Tuning a nanobody against an ABM domain protein

The target, an ABM domain-containing protein from Pseudonocardiaceae: MTTTETGVFRVLLEIDIGDTPPSDFFAAWDRMAATAGRAPGILAQSLNAHTRETGRYFVVSEWDTPEDFRAFSAGEAHEELAKALKALGRTVSMTGMRQVRTSPPADPEERP

The starting nanobody: EVQLVESGGGLVQAGGSLRLSCVASGIISNLDNMAWYRQPPGNERDWVATIFDEYLWYADSVKGRFTVSRDNAKNTLYLQMNSLEPEDTATYYCWDWVQLIWGQGTLVTVSS

Modelled complex:
């Protein structure tokens, strides 16, 4: 089955903070997240730790459209916050993903 | 160290064309997360175009006239500029989203 709908646009960002104290990195991310949370088109964002590798983190942000993400990423406030984050960690990769399918949890009355 | 070096700028008549190059050097470089900006004389940098994975975005002022492309074998990002106008006069910069670095810039002068 081919689906033509493009759902939520997600950006996955992988960061390695090396020996930076996680609390310093969390604080910097919190400031970025506050700014991103006011951006047009933002739907959600999360900061996630790698389950095995200390110092490896993943940011997932969700947007209405890829254009909303581009507009936010080009802003002056974003640039200042991104420089602060770069001082605390190395960007390993950044990639975009379009949601092509979703599956909410089943209705409780339909579960075994 | 990752460096970005732009070239291909010069003097061109209005209506003409130029192709700018941005060569990325270093151990790790990714041409899927790049942008072009320009700074007109005496003004701030303006966004021109962005590549993010499969997405290509252009500022309204350059849509239909400018095209971004890349040659991964040469680690080179290109900006093809057609139908140039005097208002396109600027120093053009490339920007790497993964490394968060700017190129040195290349000057484009469009005469009427």
């Amino acid at each position: 089955m081919t689906t033509t709908e493009t759902g939520v646009f997600r950006v996955l960002l992988e960061i390695d903070i090396g020996d930076t104290p996680p609390s310093d990195f969390f604080a910097a991310w919190d400031r970025m997240a506050a700014t991103a949370g006011r951006a047009p088109g933002i739907l959600a964002q999360s900061l996630n730790a790698h389950t095995r590798e200390t110092g490896r983190y993943f940011v997932v942000s969700e947007w209405d459209t890829p254009e909303d993400f581009r507009a936010f990423s080009a802003g002056e406030a974003h640039e200042e916050l991104a420089k602060a984050l770069k001082a605390l960690g190395r960007t390993v990769s950044m990639t975009g993903m379009r949601q092509v399918r979703t599956s909410p949890p089943a209705d409780p009355e339909e579960r075994p | 160290e990752v460096q970005l070096v732009e070239s291909g700028g010069g003097l061109v008549q209005a209506g003409g064309s130029l192709r700018l190059s941005c060569v990325a050097s270093g151990i790790i470089s990714n041409l899927d997360n790049m942008a072009w900006y320009r700074q007109p004389p005496g003004n701030e940098r303006d966004w021109v175009a962005t590549i993010f994975d499969e997405y290509l975005w252009y500022a309204d002022s350059v849509k239909g006239r400018f095209t971004v492309s890349r040659d991964n074998a040469k680690n080179t990002l290109y900006l093809q500029m057609n139908s140039l106008e005097p208002e396109d006069t600027a120093t053009y910069y490339c920007w790497d989203w993964v490394q968060l670095i700017w190129g040195q810039g290349t000057l484009v002068t469009v005469s009427s």

The site spans target helices, including P66, F69, R70, E79, A82, K83 and K86, and strands, including F9, V11, R90, T91 and M94 through G96. Every structure and binding change here is a computer prediction, not an observation.

Each round makes swaps in the nanobody and compares the result with the parent sequence, the best design so far. Numbering is sequential along each chain rather than by an antibody scheme.

Problem: Binder E54 in CDR2 has no lasting contact, while L100 in CDR3 rests against target A82 and K86. What do E54W and L100H do together?

Solution: Predicted affinity falls. W54 only grazes target T3, and H100 shifts to target E79 and K83. Leaving the A82 patch may hurt, but neither swap is tested alone.

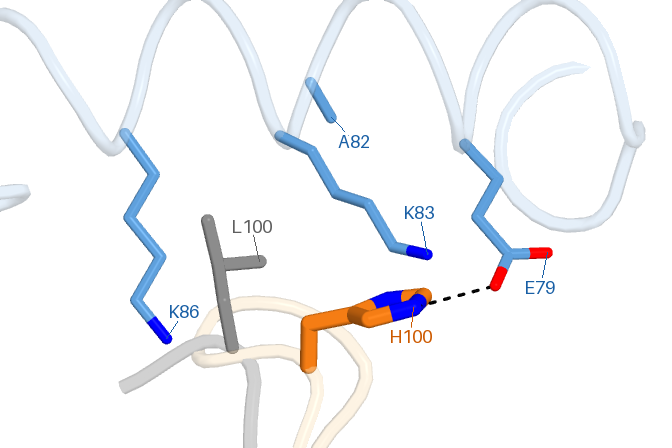
L100H near target E79, A82, K83 and K86, with the old side chain gray, the new one orange and target residues blue. Only one of the repeated predictions is pictured each time, with dashes for its possible hydrogen bonds; the text follows the consensus of the predictions, so the two can differ.

Problem: Binder I28 in CDR1 makes no consistent contact. Does I28Y change anything?

Solution: Computed binding stays about level, and the parent sequence stands. The tyrosine brushes target R90, apparently too lightly to matter.

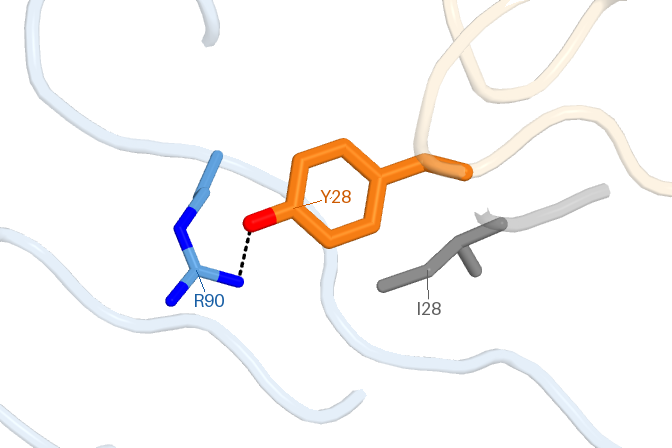
I28Y beside target R90.

Problem: In CDR2, F52 nestles among target F9, V11, F69, M94, T95 and G96, while Y55 meets target F9, P66 and R98. How do F52L and Y55N fare?

Solution: The pair scores far below the parent sequence, with no reliable placement on the target. Removing both rings probably strips away too much nonpolar contact.

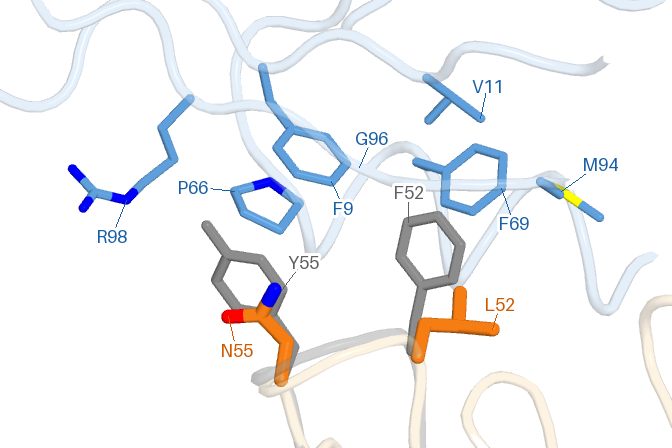
F52L and Y55N laid onto the earlier pose, near target F9, V11, P66 and F69.

Problem: What about F52Y in that same mostly hydrophobic pocket, combined with L100M beside target A82 and K86?

Solution: Predicted affinity falls sharply, and the complex is again uncertain. The added hydroxyl may suit the pocket poorly, though the methionine could also contribute.

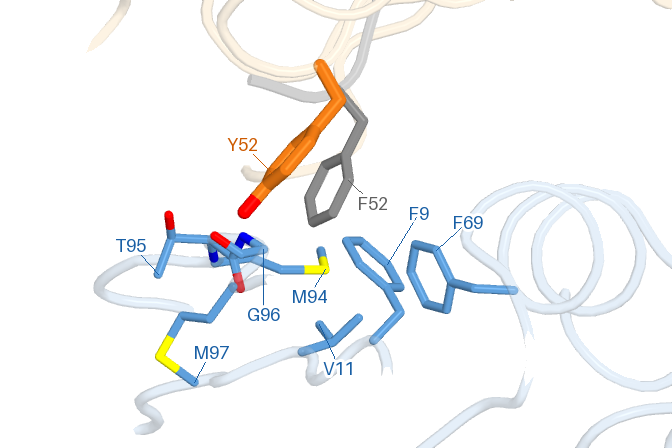
F52Y laid onto the earlier pose, near target F9, V11, F69 and M94.

Problem: Binder S29 in CDR1 has no regular partner, and W97 in CDR3 lies against target F69, S73 and M94. What follows from S29A with W97M?

Solution: They are predicted to boost binding, and both enter the parent sequence. A29 stays clear, while M97 keeps target F69 and M94. Binder R45 gains a salt bridge to target E79 and binder V98 a backbone hydrogen bond to target T91, although binder E44 nears the like-charged target E76. Flexible methionine may let the loop settle, but the swaps share the credit.

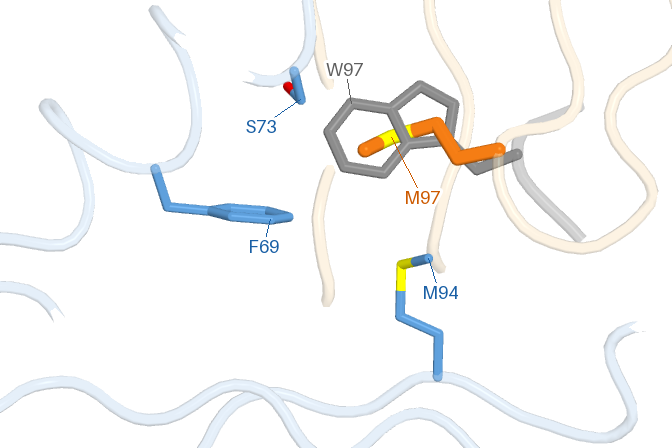
W97M beside target F69, S73 and M94.

Problem: Binder F52 still sits in the pocket lined by target F9, V11 and F69. What does F52Y do by itself?

Solution: Computed binding goes down steeply. Tyrosine hydrogen-bonds to the backbone of target G96 but loses target V11 and T95. The hydroxyl likely keeps the ring from seating as before.

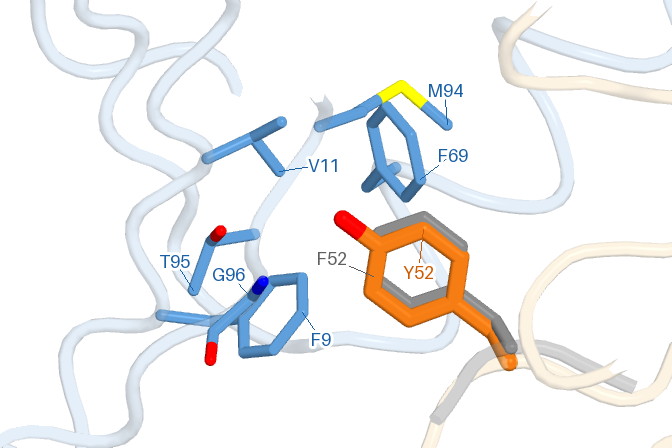
F52Y among target F9, V11, F69, M94, T95 and G96.

Problem: Binder L100 touches target A82 and K86, with a backbone hydrogen bond to the latter. What happens with L100A?

Solution: Predicted affinity rises, and A100 is carried forward. Alanine keeps both neighbors despite losing the hydrogen bond, and binder W95 gains contact with target E79. A smaller side chain may let CDR3 fit the helix better.

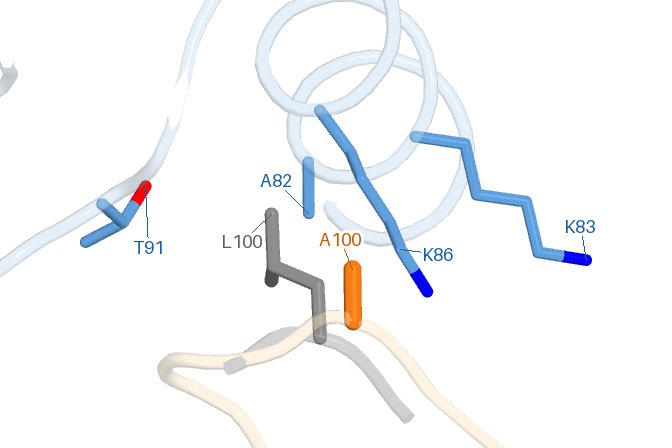
L100A near target A82, K83, K86 and T91.

Problem: Binder W95 in CDR3 leans on target E79 and K83. How does W95Y compare?

Solution: It is inferior by the score. Tyrosine leaves both and just skims target A82. Tryptophan's broader ring probably covers the aliphatic stems of those charged residues better.

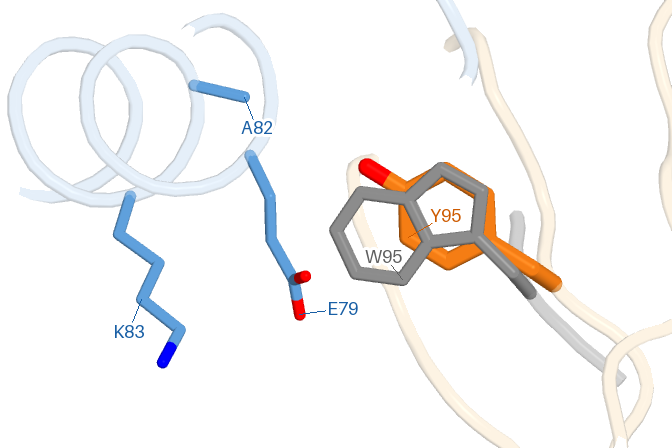
W95Y near target E79, A82 and K83.

Problem: Next to the pocket-filling F52, binder D53 hydrogen-bonds to target T95 and the backbone of target G96. What comes of F52L with D53L?

Solution: They are predicted to diminish binding greatly. L52 retains only target F69, and L53 touches target T95 without hydrogen bonding. Binder M97 also loses its contacts. Lost packing and lost polar bonds may both matter.

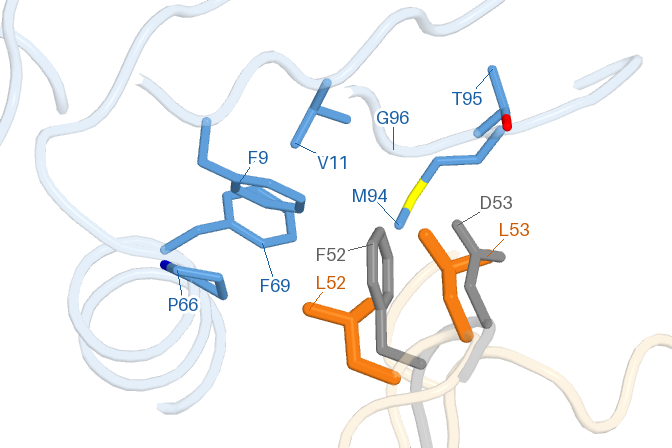
F52L and D53L near target F9, V11, F69, T95 and G96.

Problem: F52T puts a small polar residue where the ring meets target F9, V11, F69 and M94. What is the effect?

Solution: The variant scores far below the parent sequence and has no dependable docked position. Threonine is presumably too short to fill the pocket.

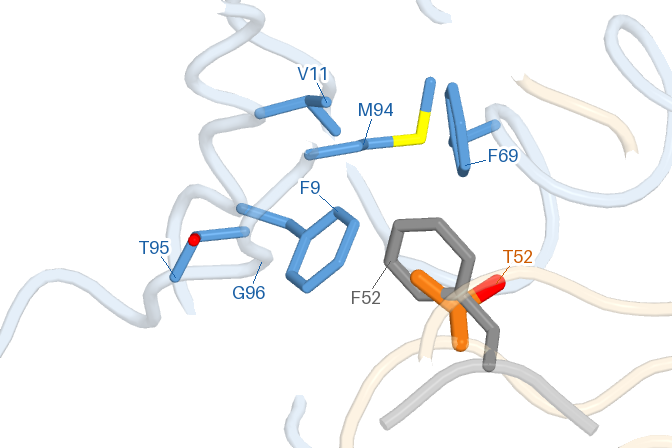
F52T with target F9, V11, F69 and M94.

Problem: W95Q offers a polar side chain to target E79 and K83, where the tryptophan rests. How does it do?

Solution: Computed binding goes down. Glutamine finds no lasting partner, and binder M97 and A100 lose target M94 and A82, respectively. As with tyrosine, the missing ring area seems to matter.

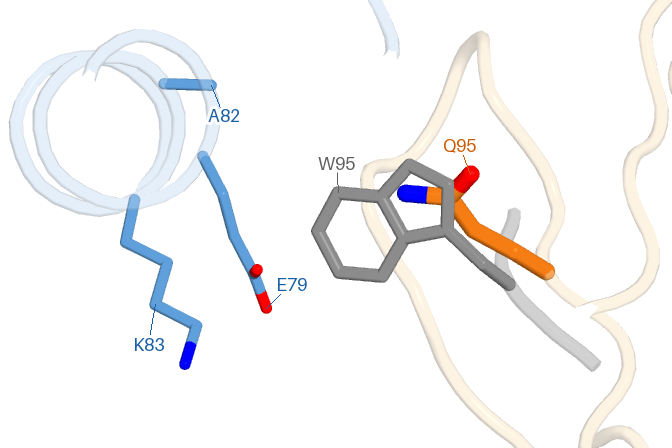
W95Q near target E79, A82 and K83.

Problem: F52V brings a small nonpolar residue to the pocket around target F9, V11 and F69. What is the result?

Solution: Predicted affinity falls a long way. Valine scarcely reaches target F69, suggesting that hydrophobicity is not enough without phenylalanine's size and shape.

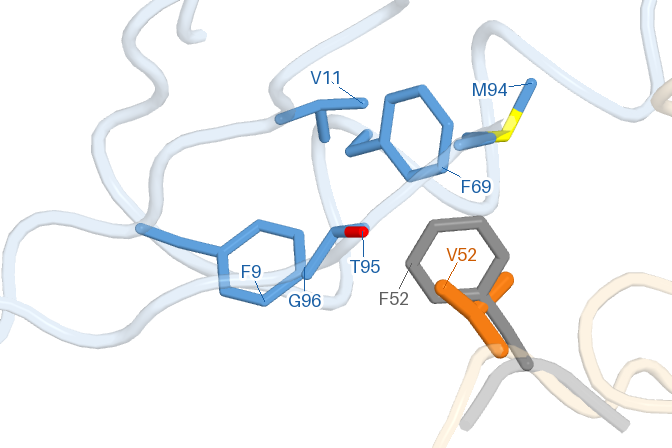
F52V with target F9, V11, F69 and M94.

Problem: Binder W57 in CDR2 covers target P66 and R70, and V98 in CDR3 touches target T91. What do W57Q and V98R do?

Solution: The pair is far inferior by the score, with no trustworthy binding arrangement. The lost ring, the new charge or both could be responsible.

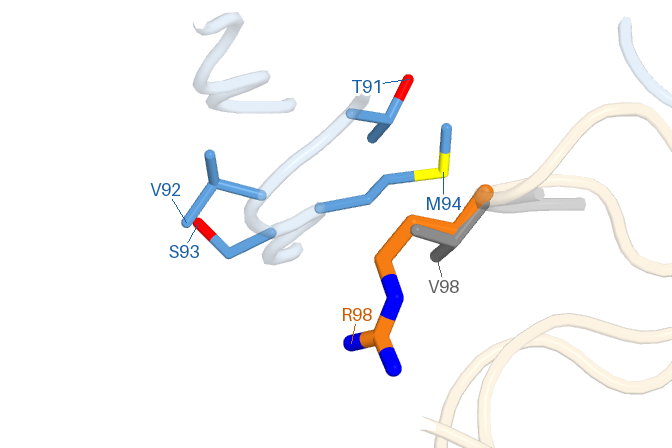
V98R beside target T91, V92, S93 and M94.

Problem: W57F places a smaller aromatic ring against target P66 and R70. How does that turn out?

Solution: Computed binding goes down sharply. Phenylalanine keeps both neighbors and adds target E67, so the contacts do not explain the drop. Tryptophan's larger surface may matter.

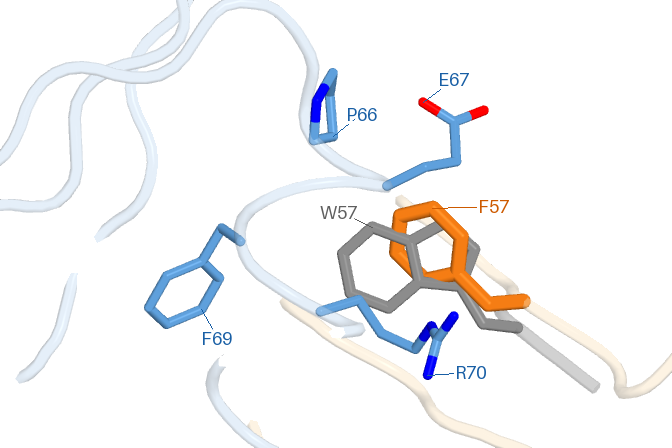
W57F near target P66, E67, F69 and R70.

Problem: Binder I28 lacks a partner, while Q99 in CDR3 has a backbone hydrogen bond to target K86. What happens when I28Y accompanies Q99N?

Solution: The variant scores above the parent sequence and replaces it. Y28 settles against target R90, N99 keeps the bond, and binder A100 adds its own backbone bond to target K86. I28Y was neutral on an earlier parent, so the gain may come from Q99N or from the combination.

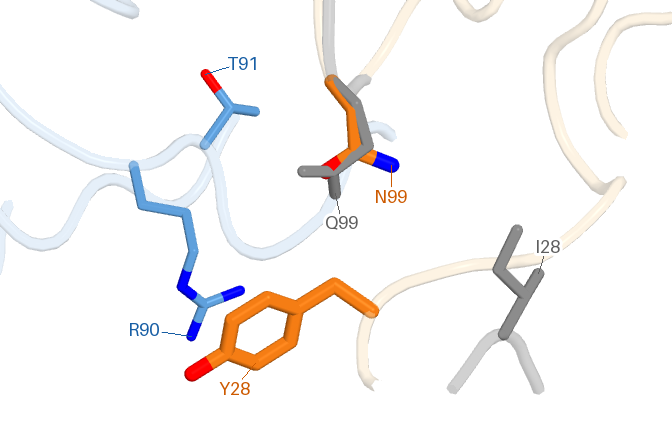
Q99N and I28Y near target R90 and T91.

Problem: Binder Y55 contacts target F9 and P66, and N99 bonds through its backbone to target K86. How do Y55M and N99S fare?

Solution: They are predicted to diminish binding. M55 keeps both neighbors, but S99 barely reaches target K86, and binder W95 slips off target E79 and K83. CDR3 may have shifted, though neither swap can be singled out.

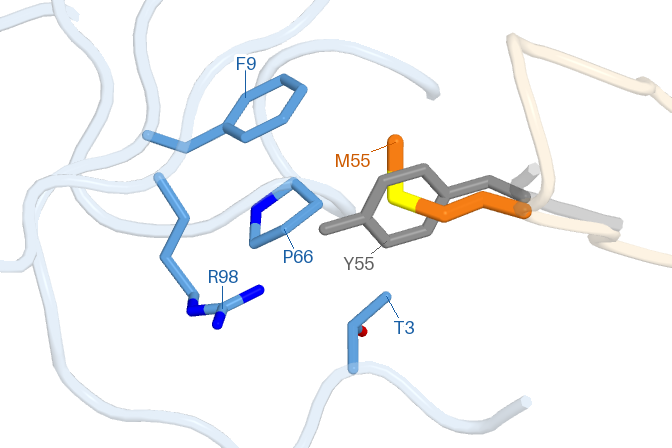
Y55M near target T3, F9, P66 and R98.

The best design overall comes from round 15. It carries I28Y, S29A, W97M, Q99N and L100A, has a confidently modelled interface, and scores far above the start.

Its sequence: EVQLVESGGGLVQAGGSLRLSCVASGIYANLDNMAWYRQPPGNERDWVATIFDEYLWYADSVKGRFTVSRDNAKNTLYLQMNSLEPEDTATYYCWDMVNAIWGQGTLVTVSS

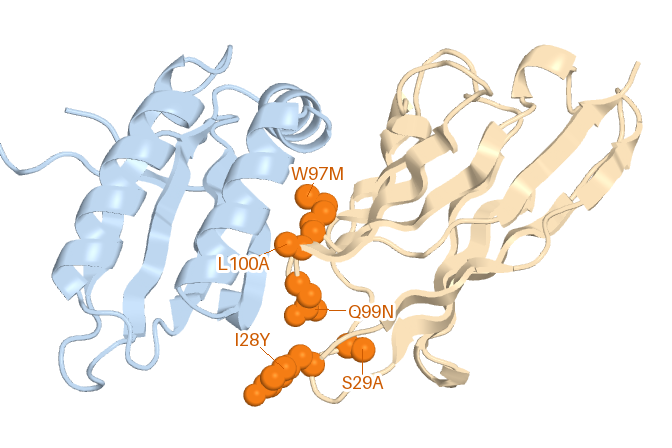
The final complex, with the target pale blue, the binder pale orange and side chains that differ from the start as orange spheres.

The predictions favor phenylalanine at binder position 52, filling the pocket of target F9, V11, F69 and M94. They also favor tryptophan at 57, over target P66 and R70, and at 95, across target E79 and K83. Position 100 does best with a small alanine beside target A82 and K86.

Other preferences rest on paired swaps and are less certain: binder D53 bonding to target G96, binder Y55 against target F9 and P66, binder M97 against target F69 and M94, binder N99 by target K86, and binder Y28 against target R90.

The computed results argue against shrinking binder F52 or adding a hydroxyl to it, and against trading binder W57 or W95 for smaller residues, even aromatic ones.